# Designing a minibinder for Apibacter 5-formyltetrahydrofolate cyclo-ligase

How does a small protein hold on to a surface that is part oily and part charged? This site on 5-formyltetrahydrofolate cyclo-ligase from Apibacter mixes aromatic and aliphatic side chains with acids and lysines. Covering nonpolar groups is generally favorable, whereas taking water away from a charge is costly unless a polar partner replaces it.

The target sequence: MQKKEARKKFLKLRSLLTNDEILYKSEQIFLVWKKTILSDYNSYHIFLTISDKNEIDTSFILNYLWMKQKKVYCSKVNNNSLLHYELTPETKLKKNWWGIPEPMDQKNILIKNIDCIFTPLLAYDILGNRVGYGKGYYDNFLRNYNFSTKIGVSFFDPIEAIEDITTSDIPLDYIITPSYCSGFPIEVK

The starting binder, 63 residues long: MTEEEREFAEEYRKFIAHKRARGRRFSEDSLAGYMIYVNQRGGFTLSSRDALRIARKVRREER

Predicted complex (target, then binder):
């Protein structure tokens, strides 16, 4: 399947989920992740949910990381790049014009060593390749970062293959769904 | 409590009551995650520390 086709298909599949289903599946993803060794890192990068895109809600993971006193970071798009900031329990968030939560008072920080990154995606394949919204911000971010464990989260099963992967694309290390956590390649049974 | 805090507390109470009416059981970690969800979806500007404090108060009032 080509990236463009995968984007269209999985945006459609997301649009069929109700808010209750999204929230339930997001909670199940959290519960699956919590039971794994992937919950034991010291520092995490996490994305904040875009409600208009029927995205996984990372609220359960975010709260748990704070309760465990982990260092948490996130990013926002600024022009053609990502700006980075720390998220703490004291951070106040407000939705911007696009409906994306952003810190109300923030400084761009230099990202250092982060153990684990939750990577946004629309689709993924059995080899750990992913399809995002097509802007390449996270691929560029992942290339410029040293040695992060890259975790995808998805409501859906993998596709067999993304056909138009290039050397600039950075694969995932793990996927978490409402039913399981897996490394790659995913064993088809 | 501020007006925003009272509005948040009421939305959180409604949300948890709705989920309990559907037979859902909650862990402490899930209840805390719902606090962040309600804060963000309701457009509240509370810090997570303040939202958690209010959510704990709501839970005590339900005992």
């Amino acid at each position: 399947m080509q990236k463009k086709e995968a984007r269209k298909k999985f945006l459609k599949l997301r649009s069929l989920l109700t808010n209750d289903e999204i929230l339930y599946k997001s909670e199940q993803i959290f519960l699956v992740w919590k039971k794994t060794i992937l919950s034991d890192y010291n520092s995490y990068h996490i994305f904040l949910t875009i409600s208009d895109k029927n995205e996984i809600d990372t609220s359960f993971i975010l709260n748990y990381l704070w309760m465990k006193q982990k260092k948490v970071y996130c990013s926002k798009v600024n022009n053609n790049s990502l700006l980075h900031y720390e998220l703490t329990p004291e951070t106040k968030l407000k939705k911007n014009w696009w409906g994306i939560p952003e810190p109300m008072d923030q400084k761009n920080i230099l990202i250092k060593n982060i153990d684990c990154i939750f990577t946004p995606l629309l689709a993924y394949d059995i080899l750990g390749n992913r399809v995002g919204y097509g802007k390449g911000y996270y691929d560029n971010f992942l290339r410029n970062y040293n040695f992060s464990t890259k975790i995808g989260v998805s409501f859906f099963d993998p596709i067999e293959a993304i056909e138009d992967i290039t050397t600039s694309d950075i694969p995932l290390d793990y996927i978490i769904t409402p039913s399981y956590c897996s490394g790659f390649p995913i064993e088809v049974k | 409590m501020t007006e925003e805090e009272r509005e948040f507390a009421e939305e959180y109470r409604k949300f948890i009551a709705h989920k309990r009416a559907r037979g859902r059981r909650f862990s402490e970690d899930s209840l805390a995650g719902y606090m962040i969800y309600v804060n963000q979806r309701g457009g509240f500007t509370l810090s997570s520390r303040d939202a958690l404090r209010i959510a704990r108060k709501v839970r005590r009032e339900e005992r």

All structures here are computed, and every effect on binding is an estimate that no experiment has checked. Each variant is made from, and compared with, the best design so far, called the parent sequence.

## Y34M+R41K

Does Y34M+R41K raise, lower or preserve predicted binding?

It raises it. In the binder's second helix, Y34 lies against target L23, E27 and F60 and hydrogen-bonds to E27, whereas M34 keeps only F60. Binder K41 hardly reaches target N19, to which R41 hydrogen-bonds, while binder F26 gains contact with E27. Flexible methionine may fit the aromatic F60 more comfortably, but the contacts do not explain the gain, and neither mutation is tested alone. Both enter the parent sequence.

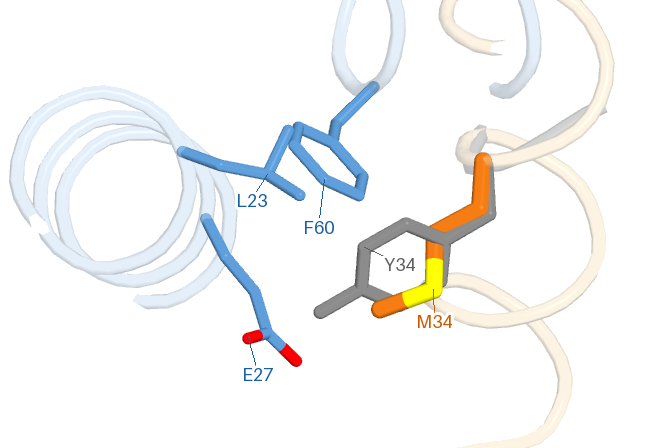
Y34M beside target L23, E27 and F60, with the old side chain gray, the new one orange and the target's residues blue. Dashes in these pictures mark polar contacts in a single prediction; the text counts only contacts that most of the models share.

## A17K+S48A

Suppose someone swaps in A17K+S48A. Is that an upgrade for predicted binding?

No, more of a wash. Binder position 17, in the first helix, has no lasting target contact as either residue. In the third helix, A48 rests on target W66 and P89 just as S48 does, and keeps the backbone hydrogen bond to P89, which needs no side-chain hydroxyl. Binder I36 loses its contact with target L62, and binder R49 its packing against P89. The parent sequence stays.

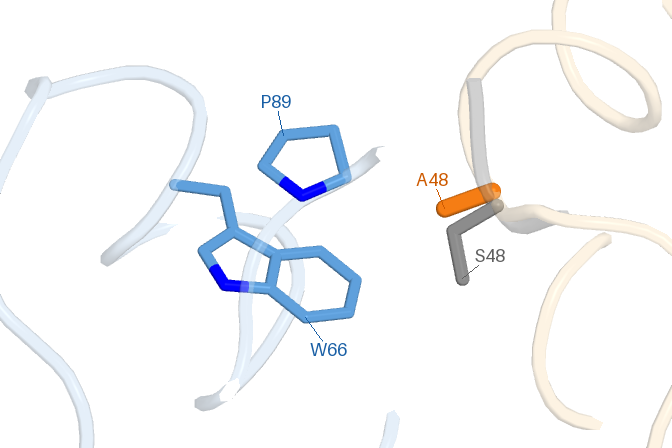
S48A with target W66 and P89.

## M34N

Is any binding penalty expected from M34N?

Yes, a large one. Binder M34 leans on target F60, but with asparagine the binder cannot be placed confidently at all. A short, polar amide is probably a poor cover for a ring that both methionine and tyrosine can reach. M34 stays.

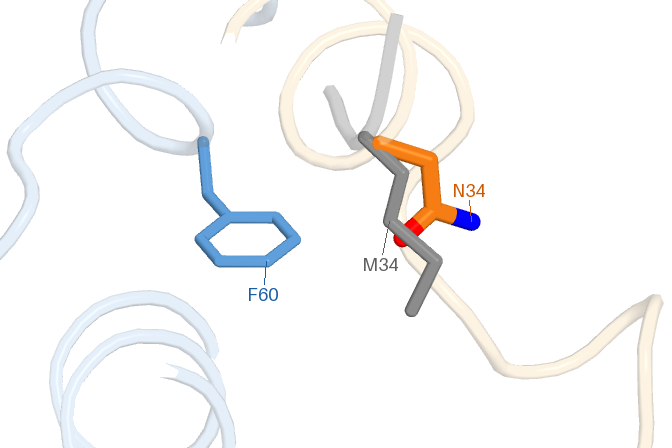
M34N laid onto the earlier design's pose, next to target F60.

## I36N+T45Y

Where does I36N+T45Y stand relative to the parent sequence in modeled binding?

Far behind it. Binder I36, in the second helix, nestles among target S59, L62, N63 and W66, while T45, in a binder loop, only grazes target K92. The variant has no reliable bound structure. Asparagine may strip away useful nonpolar contact, or tyrosine may crowd the loop; the pair cannot tell us which. Neither is kept.

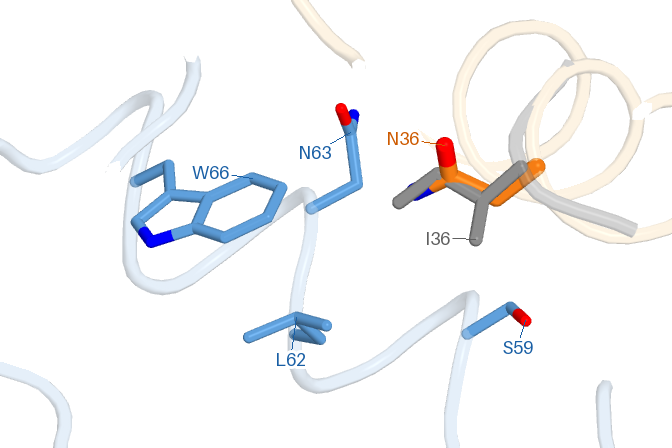
I36N among target S59, L62, N63 and W66.

## D29L+S30R

Which way does predicted affinity move with D29L+S30R?

Sharply downward. In the binder's second helix, D29 forms a salt bridge with target K34 and touches F30 and Y64, while S30 hydrogen-bonds to target E27 and lies against F60. No trustworthy pose emerges for the variant. Leucine cannot pair with lysine, and arginine, although opposite in charge to E27, may be too large for serine's place. Both are dropped.

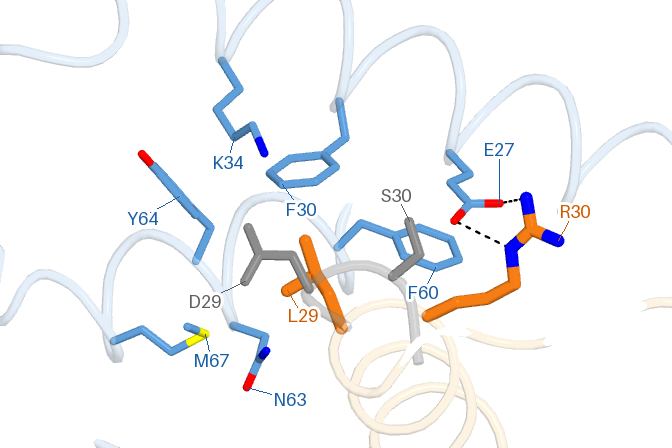
D29L+S30R with target E27, F30, K34, F60, N63, Y64 and M67.

## R22K+D29E

Does R22K+D29E raise, lower or preserve computed binding?

It raises it. In the binder's first helix, R22 has no persistent partner, but K22 forms a salt bridge with target D20. Binder E29 retains the bridge to target K34 and the contact with Y64, and in this model touches M67 in place of F30. The new charge pair and glutamate's longer reach are both plausible contributors. Both mutations are carried forward.

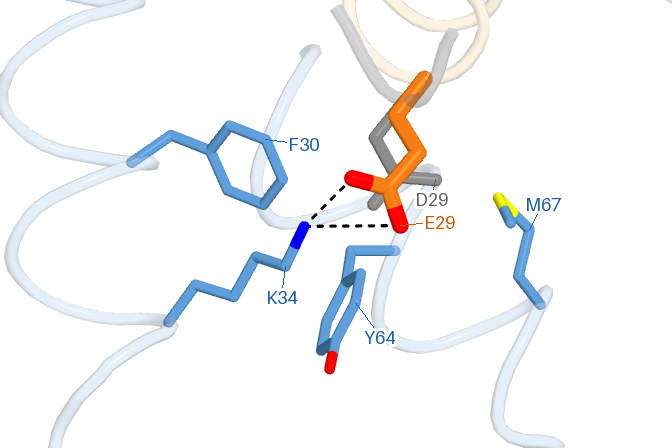
D29E with target F30, K34, Y64 and M67.

## F26V

If someone swaps in F26V, is modeled binding upgraded?

No, it comes out about even. F26, in a binder loop, rests against target E27, which the smaller valine scarcely reaches. The salt bridge from binder R24 to E27 also disappears, so these contacts seem to add little. The parent sequence keeps F26.

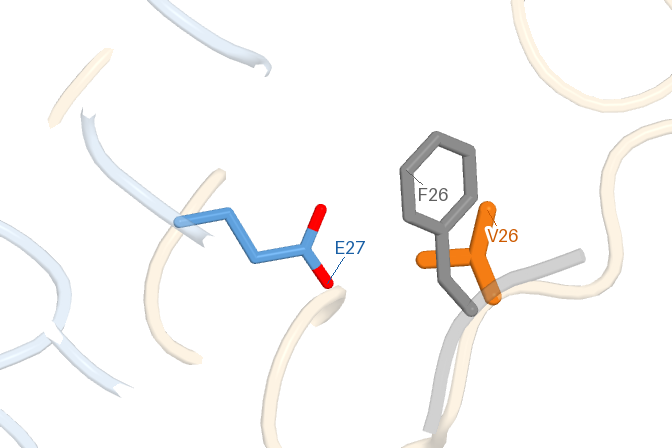
F26V beside target E27.

## S30Y+T45W

Any predicted binding penalty from S30Y+T45W?

Yes, a heavy one. In the parent sequence, binder S30 hydrogen-bonds to target E27 next to F60, and binder T45 lies on target K94 and M104. With large rings at both positions, the complex cannot be modeled with confidence. Crowding is a reasonable guess, though it could arise at either place. The variant is set aside.

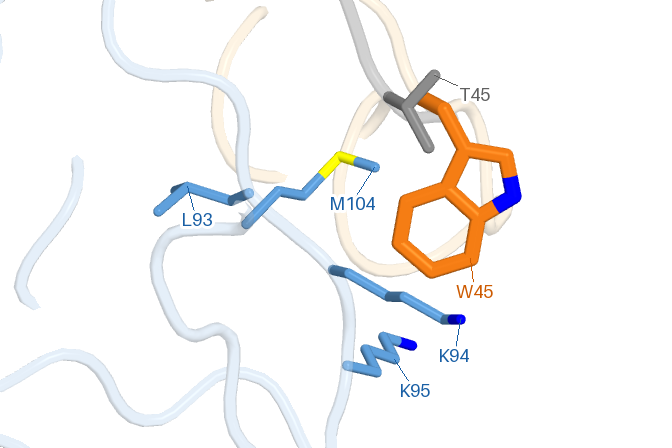
T45W with target L93, K94, K95 and M104.

## F15Y+M35P

How does F15Y+M35P stand against the parent sequence in expected binding?

Well behind, by a large margin. Y15, in the binder's first helix, covers target L23 as F15 does. Binder M35 only brushes target N63, and P35 has no regular contact. Binder R24 loses its bridge to target E27, and binder E29 trades packing on target Y64 for packing on K34. Proline lacks the backbone NH that a helix needs, so distortion of the second helix is the likelier cause, although it is not isolated. Neither mutation is kept.

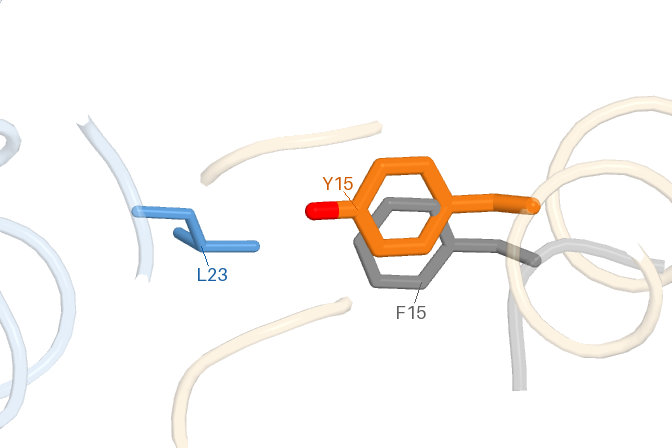
F15Y beside target L23.

## S48A+D50E

In which direction does computed affinity move with S48A+D50E?

Upward. Binder A48 again preserves serine's contacts with target W66 and P89. Nearby in the third helix, D50 has no stable partner, whereas the longer E50 forms a salt bridge with target K92. Binder Y37 gains a hydrogen bond to target S59 involving the backbone, and binder S30 stops packing against target E27. The earlier neutral result for A17K+S48A hints that glutamate matters more, but D50E is never tested alone. Both join the parent sequence.

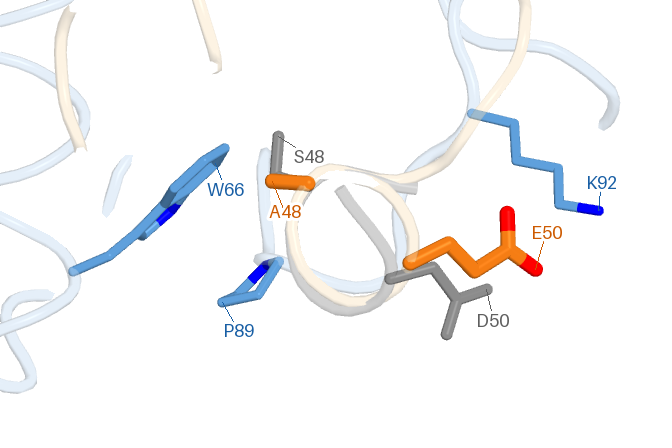
S48A+D50E with target W66, P89 and K92.

## E29Y+A32V

Is binding predicted to rise, fall or hold with E29Y+A32V?

It falls. Binder Y29 touches target F30, Y64 and M67, as E29 does in the current parent sequence, but exchanges the K34 salt bridge for a hydrogen bond to the Y64 backbone. Further along the second helix, A32 skims target N63 and V32 holds no contact. Binder I36 loses target W66, and binder Y37 its bond to target S59. The missing charge is one possible cause. The parent sequence stands.

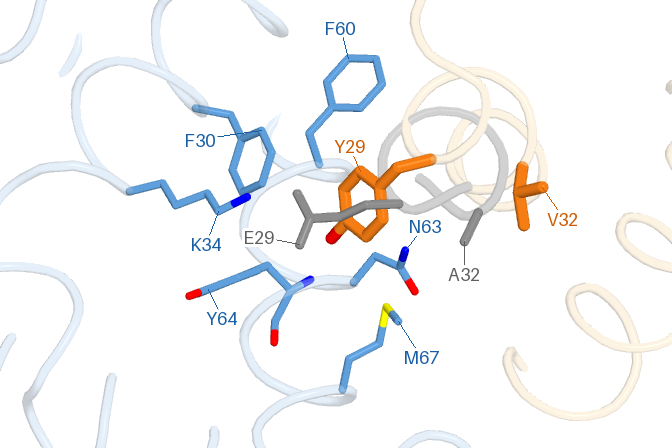
E29Y+A32V with target F30, K34, F60, N63, Y64 and M67.

## E29Y

Suppose E29Y goes in alone. Would that upgrade predicted binding?

No, it is a downgrade, so tyrosine does harm even without V32. It again lies on target F30, Y64 and M67 with no bridge to K34. Binder S30 regains packing on target E27, but binder Y37 loses its contacts with target D57 and S59. Aromatic contact apparently cannot replace the charge pair. E29 stays.

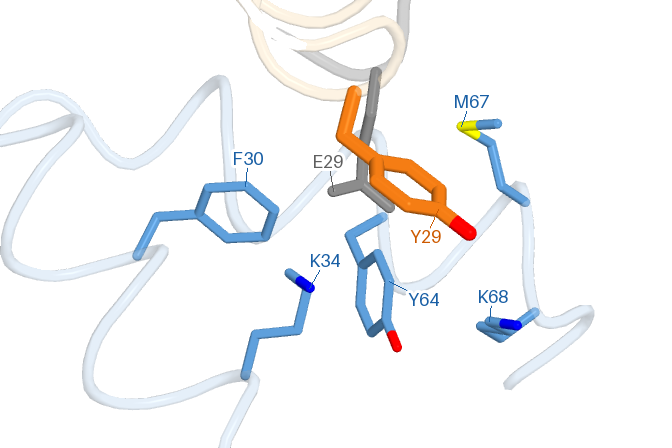
E29Y with target F30, K34, Y64, M67 and K68.

## A48L

Does A48L carry a modeled binding penalty?

Yes, a large one. Binder L48 keeps alanine's contacts with target W66 and P89, including the backbone hydrogen bond. Elsewhere, binder S30 packs on target E27 again, but binder I36 loses W66 and binder Y37 its bond to target S59. Since serine and alanine both fit, leucine's bulk may wedge the neighboring helix away from the target. A48 stays.

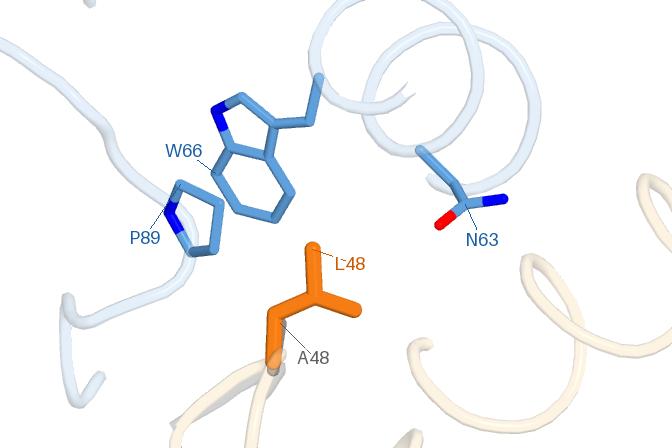
A48L with target N63, W66 and P89.

## E29Q+S30A

Where do the predictions place E29Q+S30A relative to the parent sequence for binding?

Far behind. Glutamine is about the size of glutamate but uncharged, and binder Q29 holds none of E29's contacts with target F30, K34, Y64 and M67. Binder A30 cannot make serine's hydrogen bond and only grazes target E27 and F60. The bond from binder Y37 to target S59 also goes. These lost polar interactions plausibly explain the drop, though the blame cannot be divided. Neither mutation is kept.

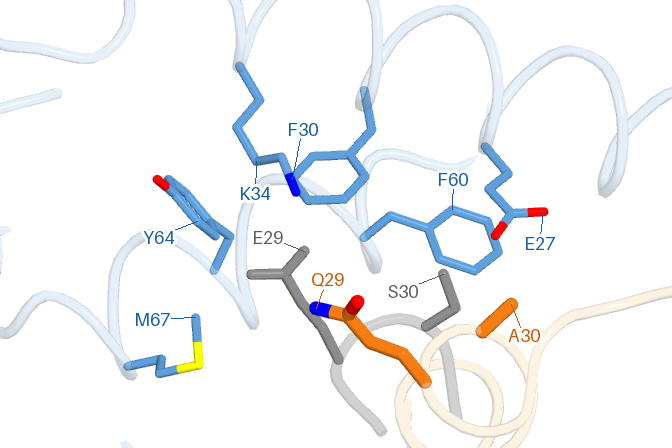
E29Q+S30A with target E27, F30, K34, F60, Y64 and M67.

## A32N

Which way does expected affinity go with A32N?

Upward. Binder position 32 makes only glancing contact with target N63, as alanine or as asparagine. Binder E29 stops packing on target Y64, and binder R49 on target P89. An amide may suit this polar neighbor, but the contacts do not account for the improvement. A32N is carried forward.

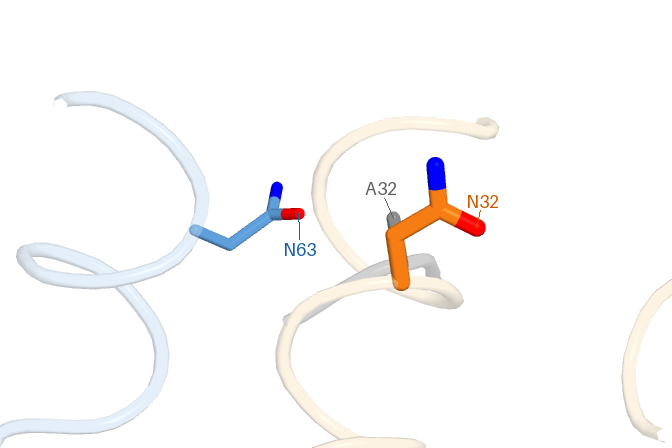
A32N beside target N63.

## The resulting design

The best design overall carries R22K+D29E+A32N+Y34M+R41K+S48A+D50E. It is predicted to bind far better than the starting binder, and its interface is modeled with confidence.

Its sequence: MTEEEREFAEEYRKFIAHKRAKGRRFSEESLNGMMIYVNQKGGFTLSAREALRIARKVRREER

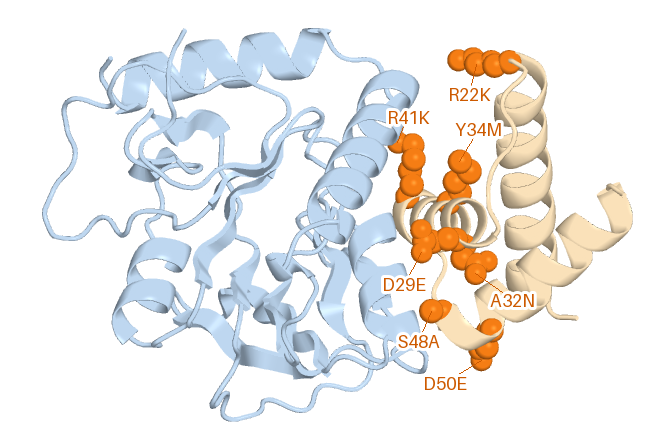
The whole final complex, with the target pale blue, the binder pale orange and the side chains that differ from the start as orange spheres.

## What this target asks of a binder

The predictions favor nonpolar side chains over the target's oily patches: binder M34 on F60, I36 beside W66, and F15 and Y37 on L23. Position 48 seems to need a small residue, alanine or serine, where the binder's backbone hydrogen-bonds to target P89.

Among the polar contacts, they favor an acid at binder position 29, facing target K34; every variant without one fares worse. The best model also pairs binder K19 and K22 with target D20, R49 with target E90, and E50 with target K92, while the small hydroxyl of binder S30 bonds to target E27. Asparagine is favored at binder position 32, for reasons that remain unclear.

Single mutations argue against asparagine at binder position 34, tyrosine at 29 and leucine at 48. Paired mutations add less certain warnings against replacing S30 or I36, placing large rings at 45, and putting proline in the second helix.